# A nanobody against a SnoaL-like protein

The target is a SnoaL-like protein from Paludibacterium. Its site combines two helices, the loop between them and a neighbouring strand.

Target sequence: MNHANLVTEALQTVLSGATEPGLVERYFAPSYTQLVDGKQLDYTSFVRHLATLHQRVESLDLRIDQLIAQDDKVVSVHYVTVKKSDATQTFYKVIAVFTIQAGRIVRCEELTRLEQGDNVDRDLGSC

Starting nanobody: QVQLQESGGGLVEAGGSLRLSCLGSGLISSFIYVGWFRQAPGKEREFVASILSSDGYENYADSVKGRFTISRDNAKNTVYLQMSSLKPEDTAVYYCAGLSRSGKYVWGQGTQVTVSS

Co-folded model of the target and the binder:
Amino acid sequence: MNHANLVTEALQTVLSGATEPGLVERYFAPSYTQLVDGKQLDYTSFVRHLATLHQRVESLDLRIDQLIAQDDKVVSVHYVTVKKSDATQTFYKVIAVFTIQAGRIVRCEELTRLEQGDNVDRDLGSC
Amino acid sequence: QVQLQESGGGLVEAGGSLRLSCLGSGLISSFIYVGWFRQAPGKEREFVASILSSDGYENYADSVKGRFTISRDNAKNTVYLQMSSLKPEDTAVYYCAGLSRSGKYVWGQGTQVTVSS
Repeated sequence: MNHANLVTEALQTVLSGATEPGLVERYFAPSYTQLVDGKQLDYTSFVRHLATLHQRVESLDLRIDQLIAQDDKVVSVHYVTVKKSDATQTFYKVIAVFTIQAGRIVRCEELTRLEQGDNVDRDLGSC
Repeated sequence: QVQLQESGGGLVEAGGSLRLSCLGSGLISSFIYVGWFRQAPGKEREFVASILSSDGYENYADSVKGRFTISRDNAKNTVYLQMSSLKPEDTAVYYCAGLSRSGKYVWGQGTQVTVSS
């Protein structure tokens, strides 16, 4: 699988709520680290974040606008629309750099900007 | 939208084997993955096994590893769950599900598996 397709499929899987055992592990290495707006998560914290995210929201909609792949890097520009159970929506723009080794994502560094919605939900738009 | 239909459920004695089939009304390769889930009476639905469309990566719940095998036959547009060494605890309604590229699950109607002691 080429690196752009790997990142596309990884985003679709984790943001859609598909967190079955082994699926996160298929796309993300155990050594995975994530840097979001200067805050770092390790693999365990990332998995916990995904579980918490999917408990807090009714649905997530992902739209990938751009993907640029070169060597071991993929840069994405994508949008996440979050619907909460009270029918409120928040809209995030994400620019992320993924590093890939041996067919798995080992690092993501991203900036996430709330475009519309309450700032207390800032972390809902993160990968 | 591709629809999924399970078949192959039934009554089987403990230690026995059963093969479930999941047929798509359109290409099952259009899903990110196709998987099997099960729900016993009074319990939450739980993951059993899945197979990725992109590379055939197989994933199993710990409770079924070594006993169940998932496979896909693209020519028949079908995903299979081969169940062996069945236990009464495997009694459940088994559902086929596909994760679409839009991020939504498509569920089959379910097939009953009953394992008698």

Every structure and outcome here reflects a computed view of the interface, not a laboratory measurement. Numbering runs sequentially along each chain, not by an antibody scheme, and residues belong to the binder unless marked as the target's. Each mutant is built on and compared with the baseline, the best design so far.

1. L99F enlarges a CDR3 leucine that grazes target T13, S16 and A18. Introducing it leaves predicted affinity about unchanged, and the baseline stands. The ring rests against target T13, G17 and A18, apparently fitting without adding much.

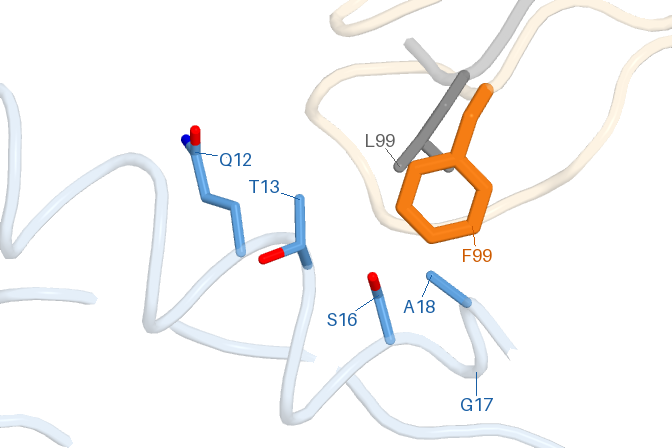
L99F beside target T13, S16, G17 and A18, with the old side chain gray, the new one orange and target residues blue. Here and below, any dashes link polar atoms that lie close in one sampled model; a bond that most other predictions lack is treated as absent in the text.

2. S54Y and N59Y replace CDR2 residues that hydrogen-bond to target E9 and the target P21 backbone, respectively. The pair is predicted to weaken binding greatly and is dropped. No reliable pose emerges; one or both rings may be too bulky for these polar contacts.

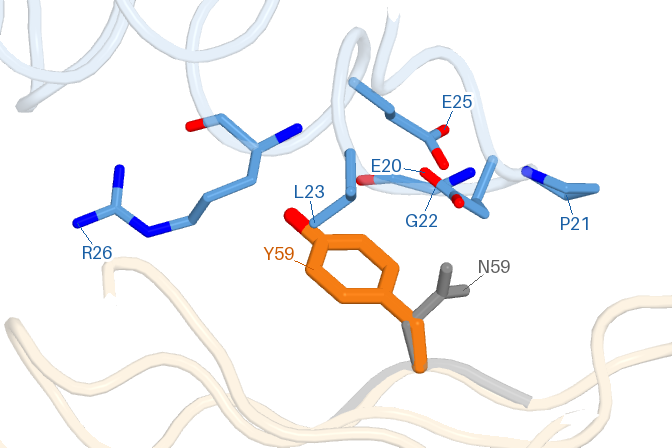
N59Y laid onto the baseline pose, near target P21, G22 and R26.

3. I32P accompanies L99F, changing both the loosely placed leucine and a CDR1 isoleucine lying against target E9 and Q12. The mutant's modelled binding falls far below the baseline's, and it is discarded. Its placement is uncertain. Since L99F alone is neutral, suspicion falls on proline, which may distort CDR1.

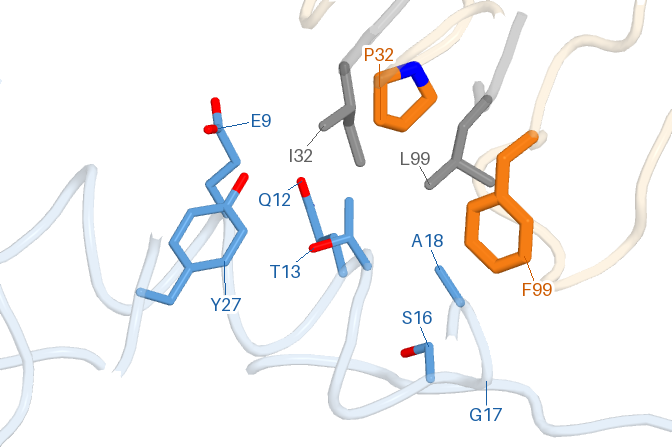
I32P and L99F with target E9, Q12, T13 and A18.

4. I32A trims the same isoleucine, while Y105L removes a CDR3 hydroxyl bonded to target E20. Introducing both sharply decreases predicted affinity, and neither is kept. The binder finds no dependable pose, perhaps through lost packing, the lost bond or both.

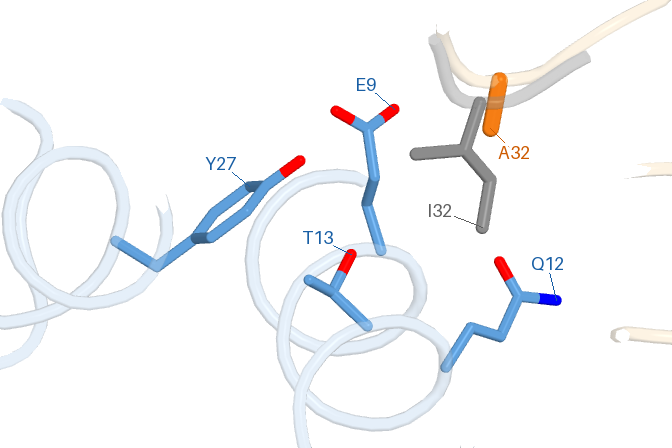
I32A laid onto the baseline pose, near target E9 and Q12.

5. Y105D alone replaces the tyrosine bonded to target E20. It is predicted to weaken binding and is set aside. Aspartate makes no lasting contact, probably because it is short and carries the same charge as the glutamate.

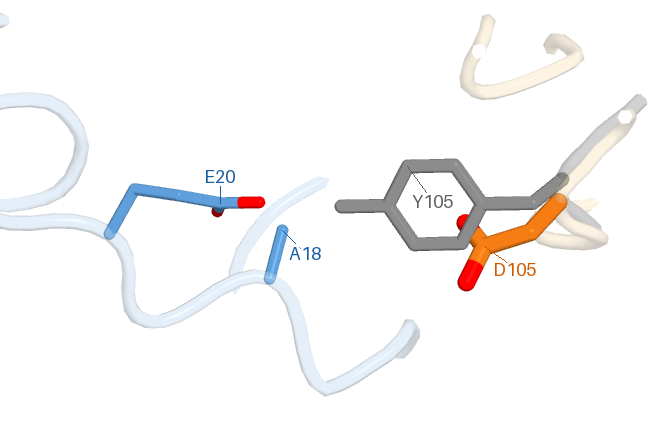
Y105D with target A18 and E20.

6. R101K and G103S alter CDR3, where arginine forms a salt bridge with target E9 and glycine skims target S16. This mutant outperforms the baseline in predicted binding and replaces it. The K101 backbone hydrogen-bonds to target Q12, while S103 bonds to that residue's backbone and meets target S16. Together these gains seem to outweigh losing the salt bridge and the bonds from Y33 and Y105 to target E20.

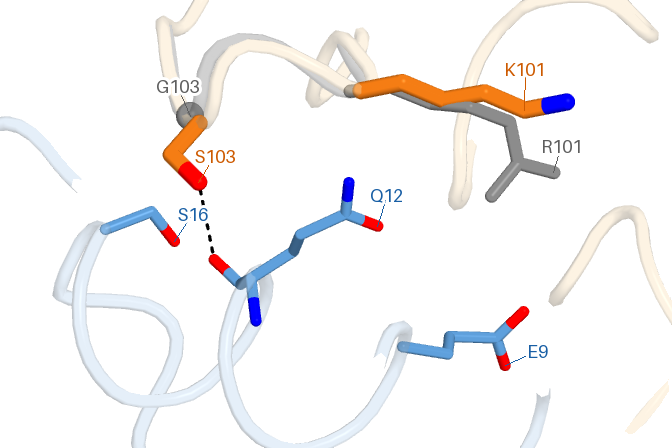
R101K and G103S with target E9, Q12 and S16.

7. S50Y enlarges a CDR2 serine that has no persistent target contact. Introducing it increases predicted affinity, and it joins the baseline. Tyrosine lies against target E20 and L23 and hydrogen-bonds to the backbone of target P21 and L23; Y33 also regains its bond to target E20. The ring likely fills vacant space while anchoring the loop.

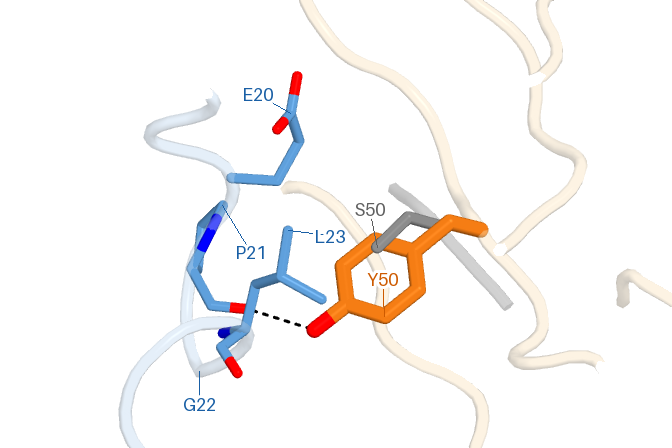
S50Y with target E20, P21, G22 and L23.

8. Y50R replaces that tyrosine, and Y57H replaces another resting on target R26. Together they are predicted to weaken binding greatly, so both tyrosines stay. H57 still meets target R26, but R50 only brushes the loop. Lost packing and backbone bonds at position 50 offer an explanation, though histidine may contribute.

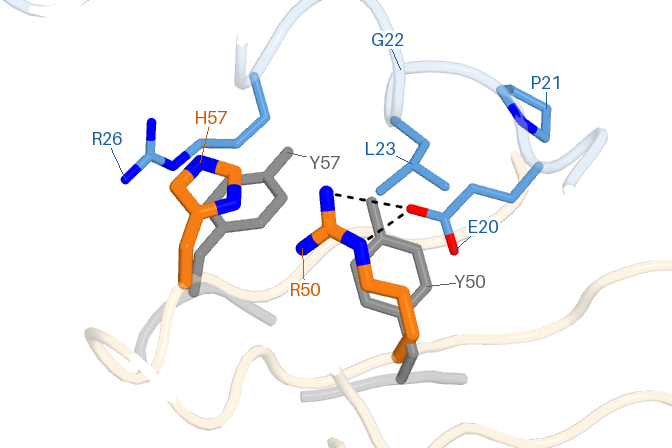
Y50R and Y57H with target E20, L23 and R26.

9. I32N makes the contact with target E9 and Q12 polar, and L99I reshapes a leucine now grazing target S16, A18 and L23. The mutant's computed binding surpasses the baseline's, and both edits carry forward. N32 hydrogen-bonds to target E9 and Y27, I99 settles against target Q12 and S16, and S102 gains a backbone-to-backbone bond with target L62. A closer overall fit is plausible, but neither edit can be credited alone.

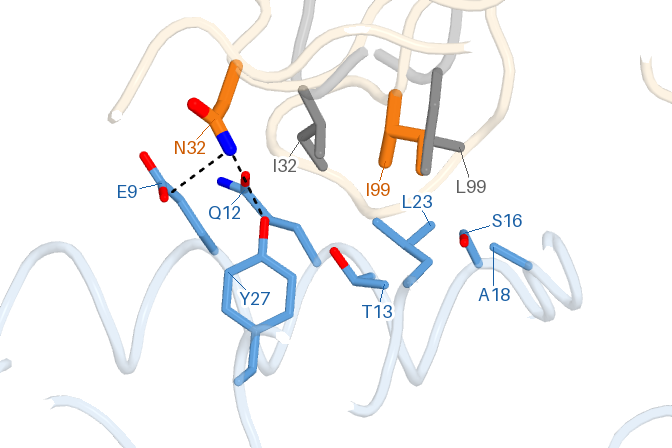
I32N and L99I with target E9, Q12, S16 and Y27.

10. D55G removes a CDR2 salt bridge to target R26, and I99M lengthens the residue against target Q12 and S16. Introducing them greatly decreases predicted affinity, and the baseline holds. No trustworthy pose results. The missing charge is a reasonable suspect, although methionine's effect cannot be separated.

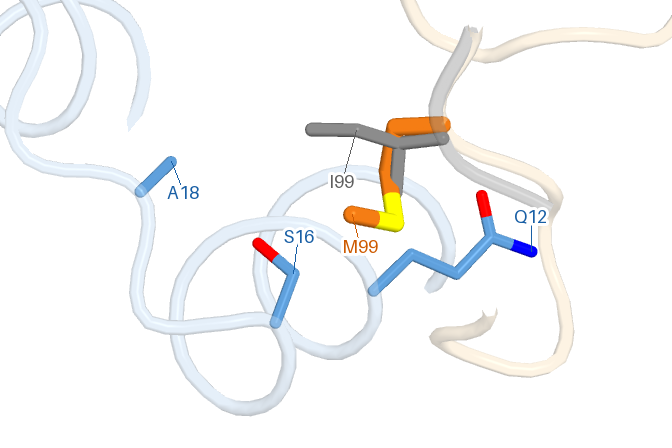
I99M laid onto the baseline pose, near target Q12, S16 and A18.

11. Y50I replaces the tyrosine bonded to the target loop, while D55E extends the acid paired with target R26. The pair is predicted to weaken binding severely and is dropped. The pose is unresolved, but isoleucine lacks the hydroxyl, and glutamate may misplace the charge.

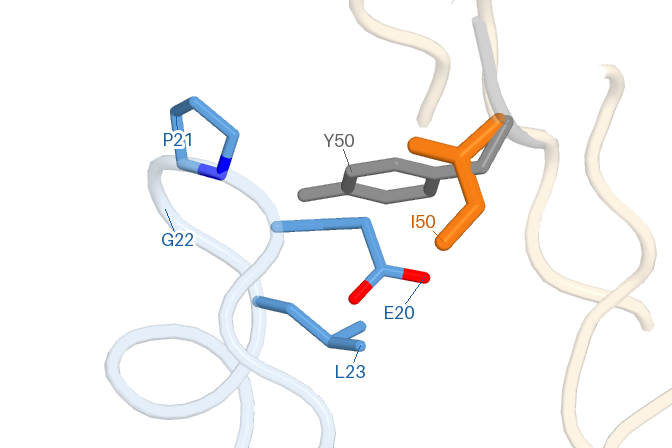
Y50I laid onto the baseline pose, near target E20, P21 and L23.

12. Y57H changes the ring on target R26, and S103T adds a methyl to the serine now against target Q12, L15 and L62. In predicted binding, the mutant falls far short of the baseline, which stands. H57 keeps its contact and T103 bonds to the target L60 backbone, but S102 loses its bond to target L62. Threonine may displace CDR3, or histidine may suit the arginine poorly.

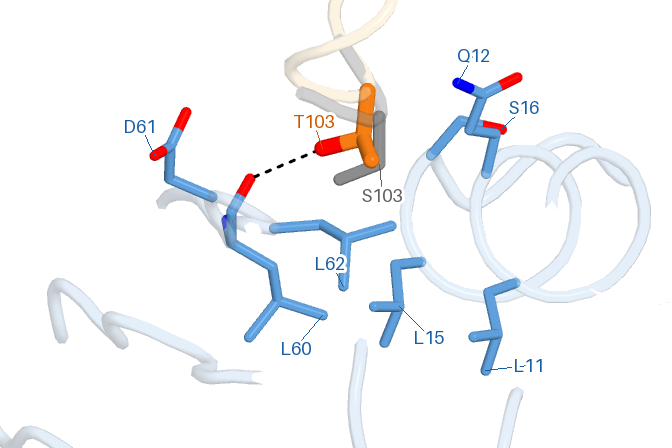
S103T with target Q12, L15, L60 and L62.

13. Y50G strips away the ring on the target loop, and S102P alters the residue backbone-bonded to target L62. Introducing both sharply lowers expected affinity, and neither is retained. The binder shifts: G50 has no stable contact, P102 leans on target D61, and N32 loses its hydrogen bonds. Both edits could matter, since glycine leaves a gap and proline has no backbone NH.

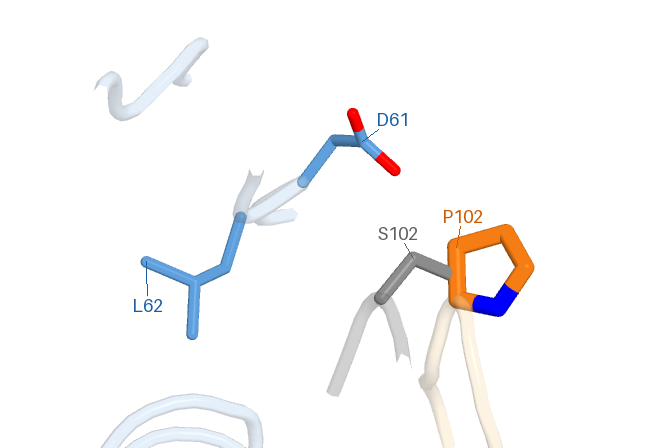
S102P with target D61 and L62.

14. N32M replaces the asparagine bonded to target E9 and Y27. It is predicted to leave binding about unchanged, so asparagine stays. Methionine nestles against target E9, Q12 and Y27, suggesting that packing can substitute for hydrogen bonds here.

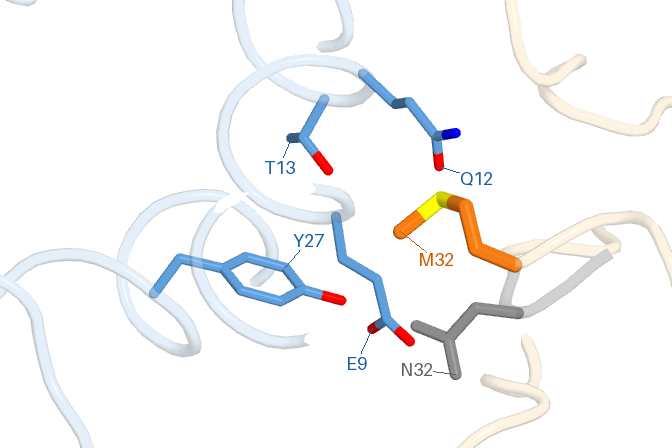
N32M with target E9, Q12 and Y27.

15. S102N changes the serine paired with target L62, and Y105V removes a ring that now touches target A18 and again bonds to target E20. The mutant underperforms the baseline in modelled binding and is discarded. N102 preserves the backbone pairing and adds a bond, whereas V105 reaches only target S16. Losing tyrosine is the likelier cause, consistent with Y105D.

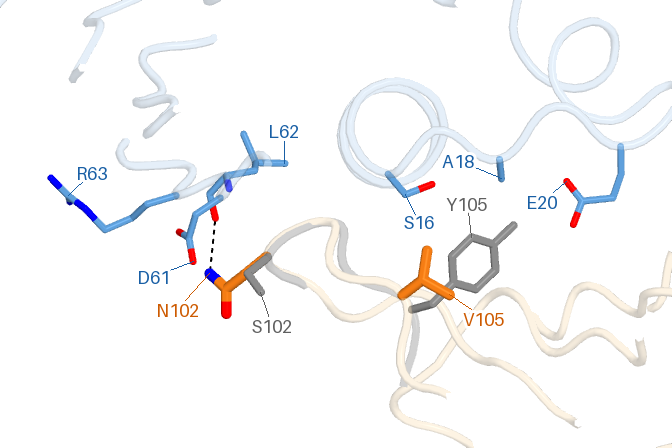
S102N and Y105V with target S16, A18, E20 and L62.

16. Y57F removes the hydroxyl from the ring on target R26, and K101T shortens a lysine now only skirting target Q12 and L62. The pair is predicted to leave binding much the same and is not adopted. Contacts hardly change, suggesting that neither the hydroxyl nor the lysine's charge contributes much.

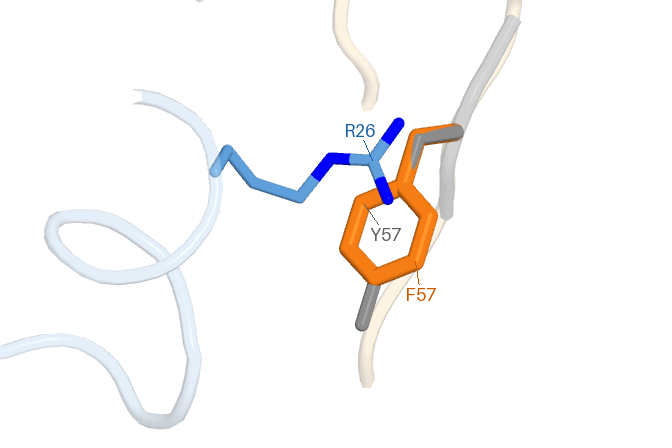
Y57F with target R26.

The best design is mutant 9, carrying I32N, S50Y, L99I, R101K and G103S. Its predicted binding is far better than the starting nanobody's, and its interface is modelled with confidence.

Final sequence: QVQLQESGGGLVEAGGSLRLSCLGSGLISSFNYVGWFRQAPGKEREFVAYILSSDGYENYADSVKGRFTISRDNAKNTVYLQMSSLKPEDTAVYYCAGISKSSKYVWGQGTQVTVSS

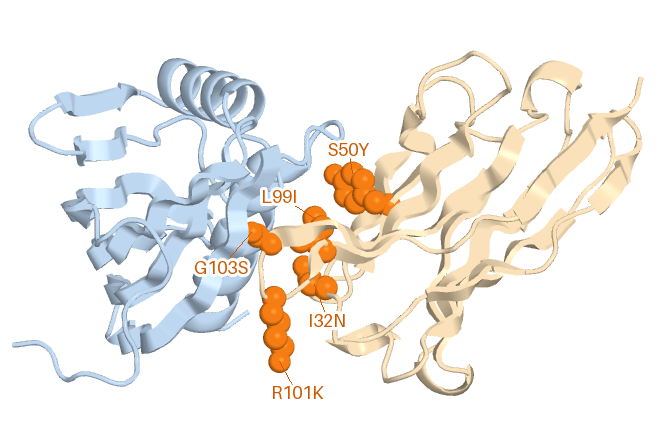
The final complex, with the target pale blue, the binder pale orange and side chains that differ from the start as orange spheres.

The predictions favor an aromatic cluster around the target's E20 to L23 segment: Y33, framework F37 and F47, Y105, and notably Y50, which combines packing with bonds to the target backbone. Beside target R26, they favor aspartate at 55 and tyrosine or phenylalanine at 57. Position 32 accepts asparagine or methionine against target E9 and Y27. In CDR3, the favored combination places isoleucine at 99 against the target helix and serines at 102 and 103 by target L62, while 101 appears tolerant.

The predictions discourage replacing Y50 or Y105, or placing proline at 32. Alanine at 32, tyrosines at 54 and 59, changes to D55, histidine at 57, methionine at 99, proline at 102 and threonine at 103 also warrant caution, although this evidence, like that on replacing Y50, comes from paired edits.